The starting design was a 75-residue minibinder set against a DUF6314 domain-containing protein from Actinomycetes.

Starting design: RRERVTAVADADGLSISLELEGKTLTLRLRVFGLESRRTLDPSQAPDVEAFARANVSDPASLARIEEILALFRRR

Target: MHPVSDLAGYLTGRWLLQRRITDAAGTPRGTFTGTATFTAETDTLMYHEQGTLQWDTYRGPAHRRLRYRIIGPGQAQVSFDYGDFFHDLDLRTGWWRTRHPCRDDLYRGEFHVFGPDHWQQLWTVAGPTKNHTLTTSFQRAGPDDER

Here is the predicted structure of the unmutated complex.
């Protein structure tokens, strides 16, 4: 694990993003490949991911926005772009576990920071009809020529 | 003349919305917080129907989706 004592400094910038979505049996259901950016605005990082979603037979452009309000050196409160609270985050030890209840579903999140340029989120969603797992890998985009 | 359906597909955060206005069909898909939006042409209707059948469990919503797609294809 890679501790993060400056969360705003760690996150700010551009990341290559790959997300895999599976059902409870582990069967692949979809992917999302693209980029994510964290842009600083006062005490908040504005998060924007954009790329290509594939879900079953569907393929199309997709995006998502979140807000990371920095509340301490390694800590943030994450909300949806429409303002509702999503989850807390504390990466001072390079690892975090969190929950987000949403109506009849429960989202469980795990965060792992593997190095200065690589971190991952794992989300499991359990609800009345089905379960899904989302694994999102983030790799820092280079300043141009990087590999 | 405006026809619209929004269906909650399989899990929370998964929804399909189709809106037919005149001869224009707009698909809006939400998948675990991701939002995808496309304007469709009639050749894409079979793919959208297959996607809906695989992901929408509510029969009334699925029937409505199929109805809108049928209207779209008739021109």
């Amino acid at each position: 694990m890679h501790p993060v004592s400056d969360l705003a400094g760690y996150l700010t910038g551009r990341w290559l993003l790959q997300r895999r979505i599976t059902d409870a049996a582990g069967t692949p259901r979809g992917t999302f490949t693209g980029t994510a950016t964290f842009t600083a605005e006062t005490d908040t990082l504005m998060y924007h991911e954009q790329g290509t979603l594939q879900w079953d037979t569907y393929r199309g452009p997709a995006h998502r926005r979140l807000r990371y309000r920095i509340i301490g050196p390694g800590q943030a409160q994450v909300s949806f772009d429409y303002g509702d609270f999503f989850h807390d985050l504390d990466l001072r030890t390079g690892w975090w576990r969190t929950r987000h209840p949403c109506r009849d579903d429960l989202y469980r999140g795990e965060f792992h920071v593997f190095g200065p340029d690589h971190w991952q989120q794992l989300w499991t969603v359990a609800g009345p009809t089905k379960n899904h797992t989302l694994t999102t890998s983030f790799q820092r985009a280079g300043p141009d020529d990087e590999r | 003349r405006r026809e619209r359906v929004t269906a909650v597909a399989d899990a929370d955060g998964l929804s399909i919305s189709l809106e037919l206005e005149g001869k224009t069909l707009t698909l809006r898909l939400r998948v675990f917080g991701l939002e995808s939006r496309r304007t469709l042409d009639p050749s894409q209707a079979p793919d959208v129907e297959a996607f809906a059948r695989a992901n929408v469990s509510d029969p009334a919503s699925l029937a409505r989706i199929e109805e809108i797609l049928a209207l779209f294809r008739r021109r």

Binder strand 4, from L34 to R38, ran along target residues 58–63 and hydrogen-bonded to their backbone. Strand 3 and helix 1 covered target W55 and Y58, while binder F32 reached from a loop into a largely hydrophobic patch. All structures were computed, and binding effects were judged by a model's scoring of the interface, with nothing measured. Mutations were always in the binder.

The first mutant was F32→V/D47→N. F32 had nestled among target I21, W55, V125, H132 and L134, and D47 in helix 1 had grazed target T57. This was a far poorer predicted binder than the start. V32 touched only target Y107 and L134, and N47 made no lasting contact. Valine was probably too small for the patch, though neither mutation was tested alone.

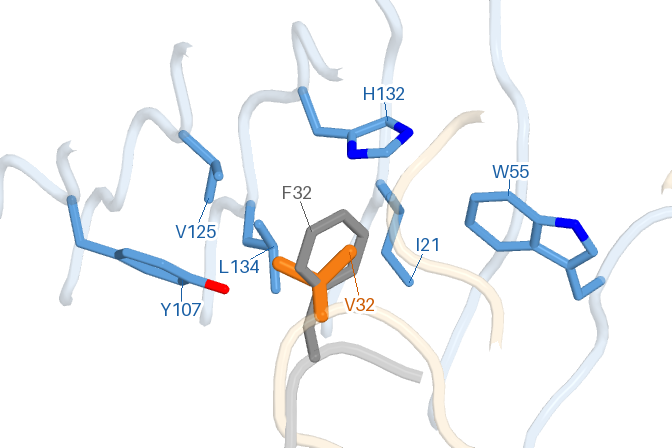
F32→V, with the old side chain gray, the new one orange, and target residues including I21, W55 and L134 blue. Here and below, any dashes link polar atoms that lie close in one sampled model; the text follows the consensus of the predictions, so the two can differ.

F51→Q replaced a helix 1 ring that lay against target W55, D56 and Y58. The mutant was predicted to bind more weakly. Glutamine hydrogen-bonded to the W55 backbone, apparently a poor exchange for aromatic packing.

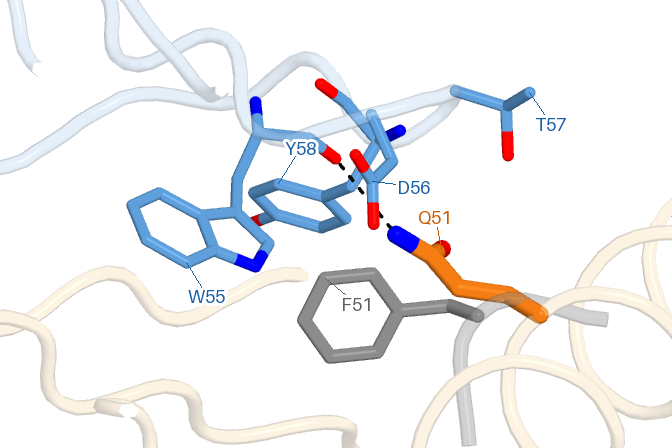
F51→Q beside target W55, D56, T57 and Y58.

S36→F/R38→K altered strand 4. S36 had hydrogen-bonded to target Y58 and the P61 backbone; R38 had rested on target Y58, G60 and P61 and bonded to the R59 backbone. Predicted affinity fell sharply. Neither new residue could be placed reliably, so a clash from phenylalanine in serine's small space remained a guess.

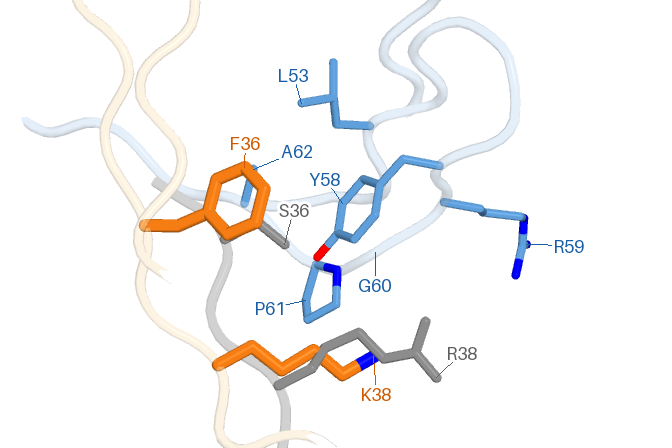
S36→F/R38→K with target L53 and Y58 through A62.

F32→I changed only the loop residue lodged among target I21, W55, V125 and their neighbors. It was far inferior by the score. The model found no dependable position for isoleucine. Hydrophobicity alone seemed insufficient here, perhaps because a branched side chain cannot match a flat ring's reach.

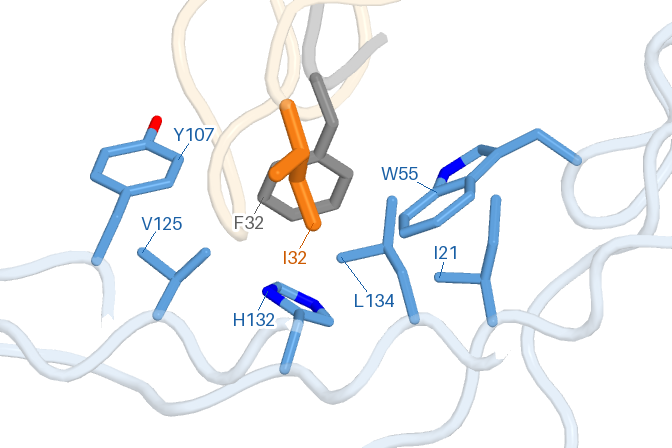
F32→I amid target I21, W55, Y107, V125, H132 and L134.

A11→S/G33→W involved loop residues in faint contact with the target, A11 near T129 and H132, and G33 near H63 and R64. The pair was expected to reduce affinity. S11 stayed peripheral, while W33 packed against target R64, F86, Y107, W123 and L134, and binder N55 lost its bond to target R29. The added packing may not have repaid the loss of glycine's backbone freedom.

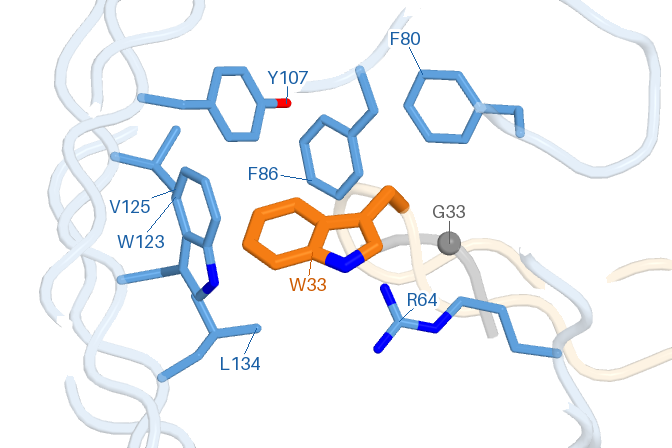
G33→W among target residues including R64, F86, Y107 and W123.

In E35→R/F51→R, the strand 4 glutamate had paired backbones with target H63, and F51 had covered target W55, D56 and Y58. Much weaker binding was predicted. R35 kept the pairing, and the arginines formed salt bridges with target D81 and D56, respectively. However, position 51 left Y58, binder R38 left target P61, and binder N55 lost its bonds to target R29 and D56. The charge pairs apparently could not offset these losses.

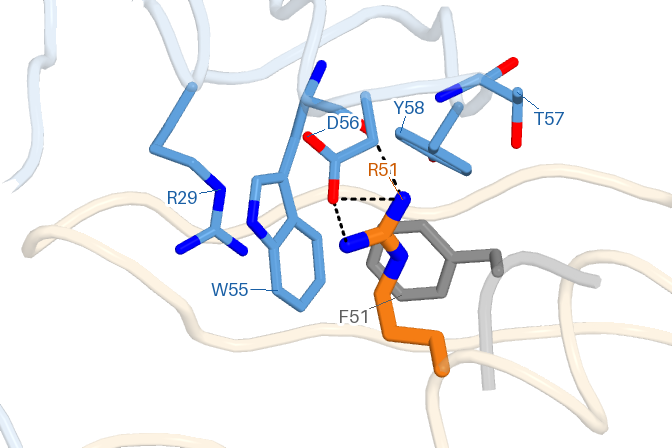
F51→R with target R29 and W55 through Y58.

E35→Y changed the residue paired with target H63 on its own. This mutant was predicted to bind more tightly and became the incumbent. Tyrosine preserved the backbone hydrogen bond and also packed against H63, a likely source of the gain.

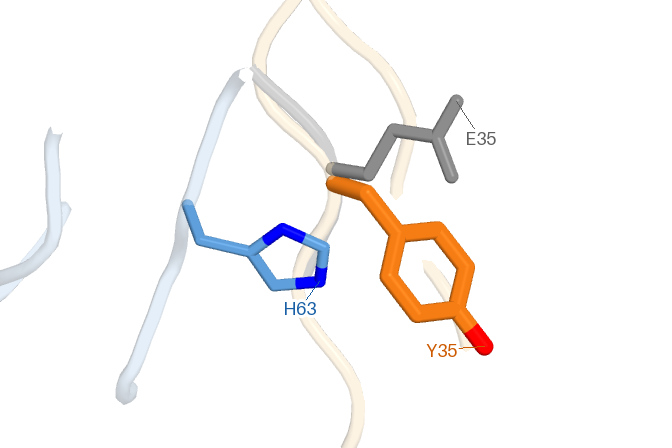
E35→Y next to target H63.

L14→K/Y35→K replaced a loop leucine resting on target W55 and the tyrosine on target H63. The result was a poorer predicted binder than the incumbent. Both lysines retained those partners, and binder L34 gained contact with target E49, so the contacts did not explain the decline.

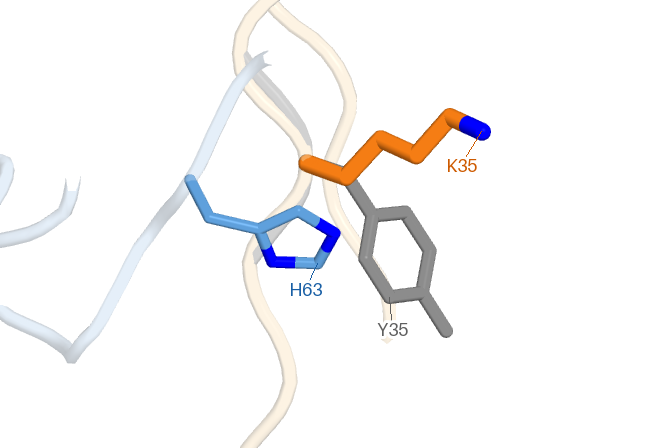
Y35→K next to target H63.

A54→S added a hydroxyl in helix 1, where alanine had skimmed target D56. By the score, it was inferior. Serine remained just as marginal, leaving no evident cause.

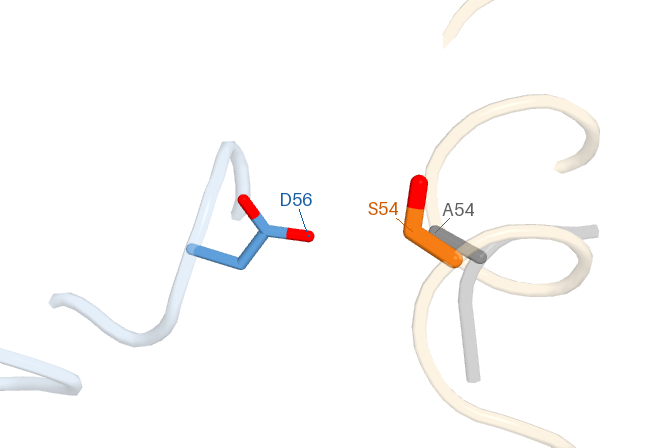
A54→S near target D56.

L34→Y/Y35→S changed adjacent strand 4 residues. L34 had fitted against the target's F32, A62 and H63, and Y35 against H63. The mutant was predicted to bind far more weakly. Placement of both new residues was uncertain; crowding at 34 and lost ring packing at 35 were each plausible.

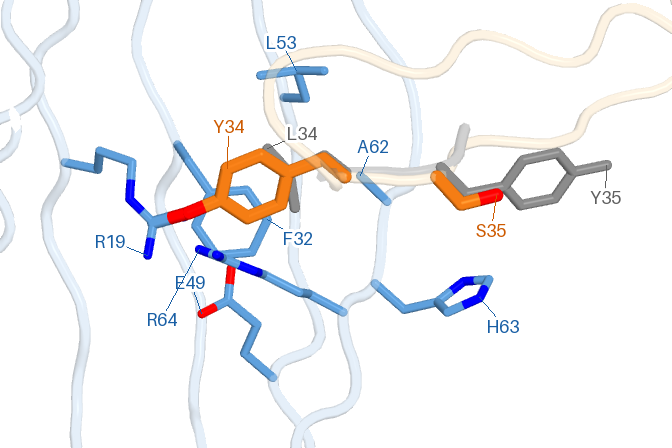
L34→Y/Y35→S with target residues including F32, E49, A62 and H63.

R37→E/N55→Q reversed a strand 4 charge at the fringe of target Y58 and P61, and lengthened a helix 1 amide bonded to target D56. Expected to enhance affinity, both mutations joined Y35 in the incumbent. E37 remained peripheral, Q55 kept the D56 bond, and binder L14 eased away from target W55. These contacts revealed neither why the pair helped nor which mutation mattered.

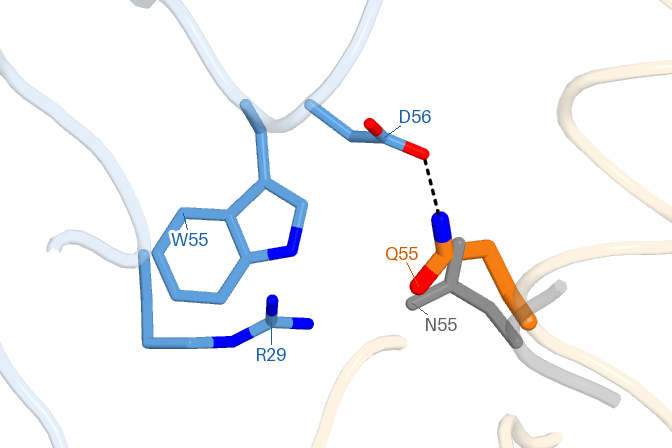
N55→Q with target R29, W55 and D56.

F51→M put a flexible hydrophobic chain where the ring had met target W55, D56 and Y58. Predicted binding weakened. Methionine kept all three partners and added a backbone hydrogen bond to target T57, but binder D12 lost interactions with target R29, W55 and H132. As the glutamine and arginine mutants had suggested, a rigid ring seemed to suit this aromatic surface best.

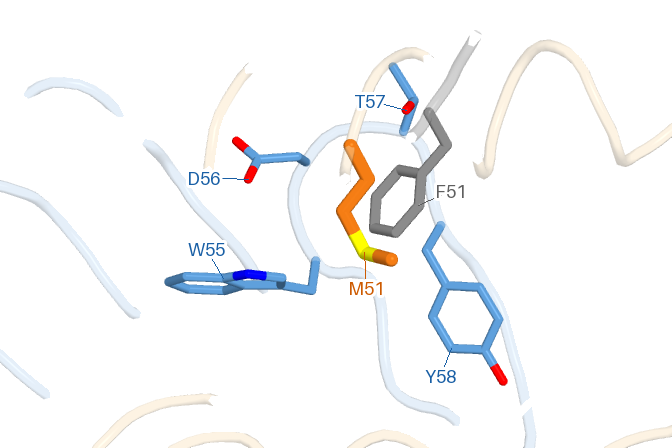
F51→M beside target W55, D56, T57 and Y58.

T24→R/A60→E changed positions in strand 3 and helix 2 that had no persistent target contact. Expected affinity was essentially unchanged, and the incumbent stayed. The new residues were also off the interface, presumably why they mattered little.

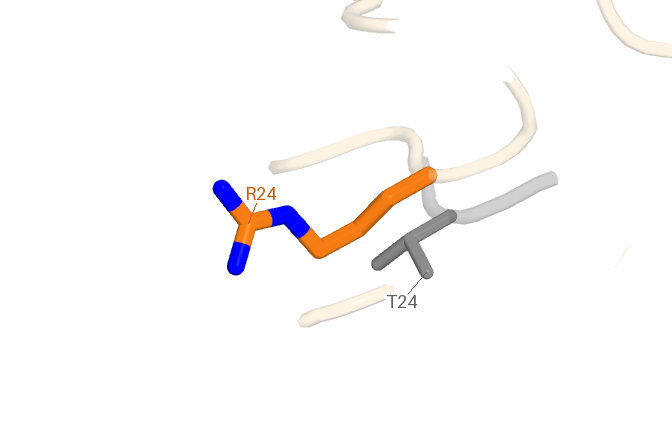
T24→R, with no target residue near enough to draw.

F32→R introduced a charge where the incumbent's ring touched target I21, W55, V125, K130, H132 and L134. It gave a much poorer predicted binder. Arginine touched only target Y107, and binder D12 again lost interactions with target R29, W55 and H132. Like valine and isoleucine, arginine probably could not fill the patch as phenylalanine did.

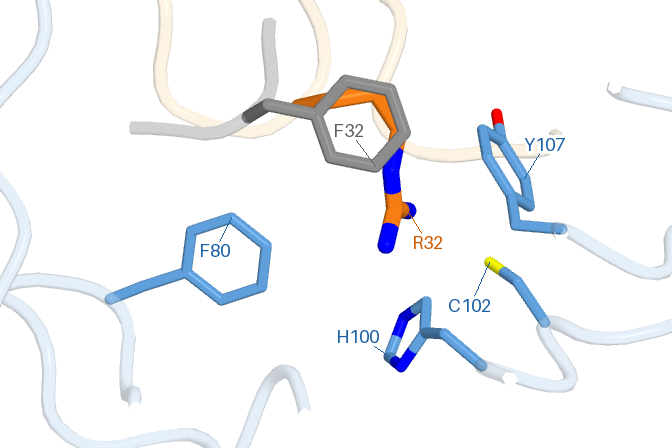
F32→R, with the old binder overlaid on the new pose, near target F80, H100, C102 and Y107.

L14→M replaced the loop leucine, which by then only brushed target W55. The mutation was expected to reduce affinity. Methionine packed against W55 and binder Q55 gained a hydrogen bond to it, but binder D12 lost its hold on target W55 and H132. The longer chain may have displaced its loop neighbor.

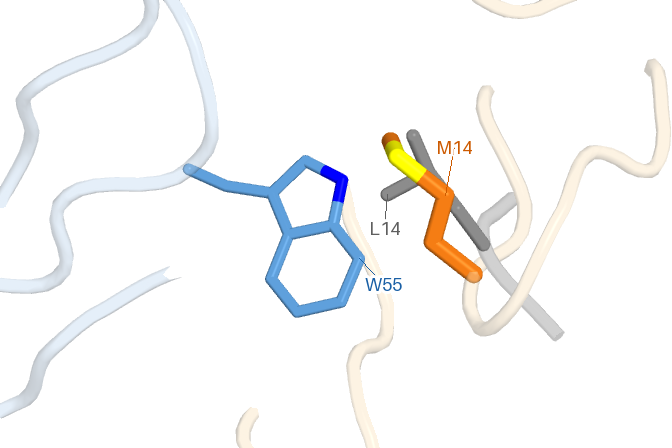
L14→M beside target W55.

D12→P/R38→K changed two well-connected residues. Loop residue D12 had formed a salt bridge with target R29, hydrogen bonds with T129 and H132, and packing contacts with W55 and H132; R38 had lain along target residues 58–61. The mutant was about level by the score and was not adopted. Proline made only glancing contact, while lysine kept Y58 and the R59 backbone bond. New contacts from binder L14 to target W55, and from binder Q55 to target R29 and W55, may have compensated. Lysine's tolerance here also pointed tentatively to S36→F as the earlier liability.

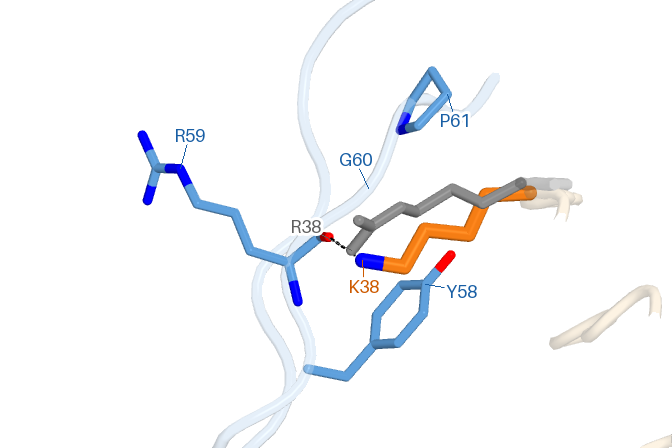
R38→K along target Y58, R59, G60 and P61.

The best design overall was E35→Y/R37→E/N55→Q, a far better predicted binder than the start, with a confidently modelled interface.

Final design: RRERVTAVADADGLSISLELEGKTLTLRLRVFGLYSERTLDPSQAPDVEAFARAQVSDPASLARIEEILALFRRR

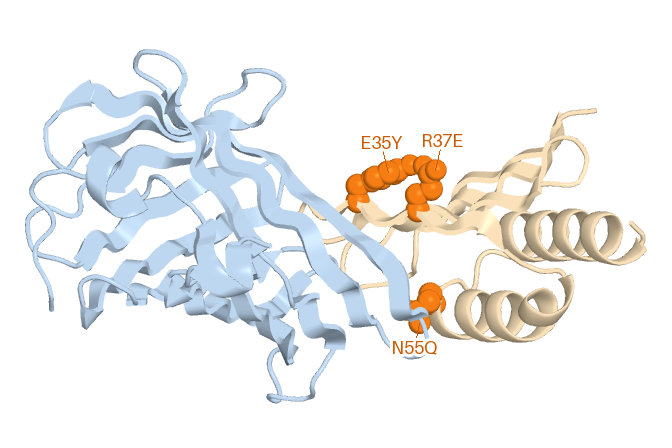
The final complex, with the target pale blue, the binder pale orange, and side chains differing from the start as orange spheres.

For this target, the predictions favored phenylalanine at binder position 32, in the patch around target I21, V125 and L134, and at 51, over target W55 and Y58. Binder L27, L29 and V31 supplied further hydrophobic packing but were never varied. Along strand 4, the favored arrangement was backbone pairing with leucine at 34, tyrosine at 35 against target H63, probably a small hydrogen-bonding residue at 36, and a long basic one at 38. E37 and Q55 were supported only as a pair. The predictions argued against non-aromatic replacements at 32 and 51, against methionine at 14 and serine at 54, and, less certainly, against added bulk at 33, 34 and 36. Extra salt bridges or packing did not by themselves ensure tighter predicted binding, particularly when existing contacts were lost.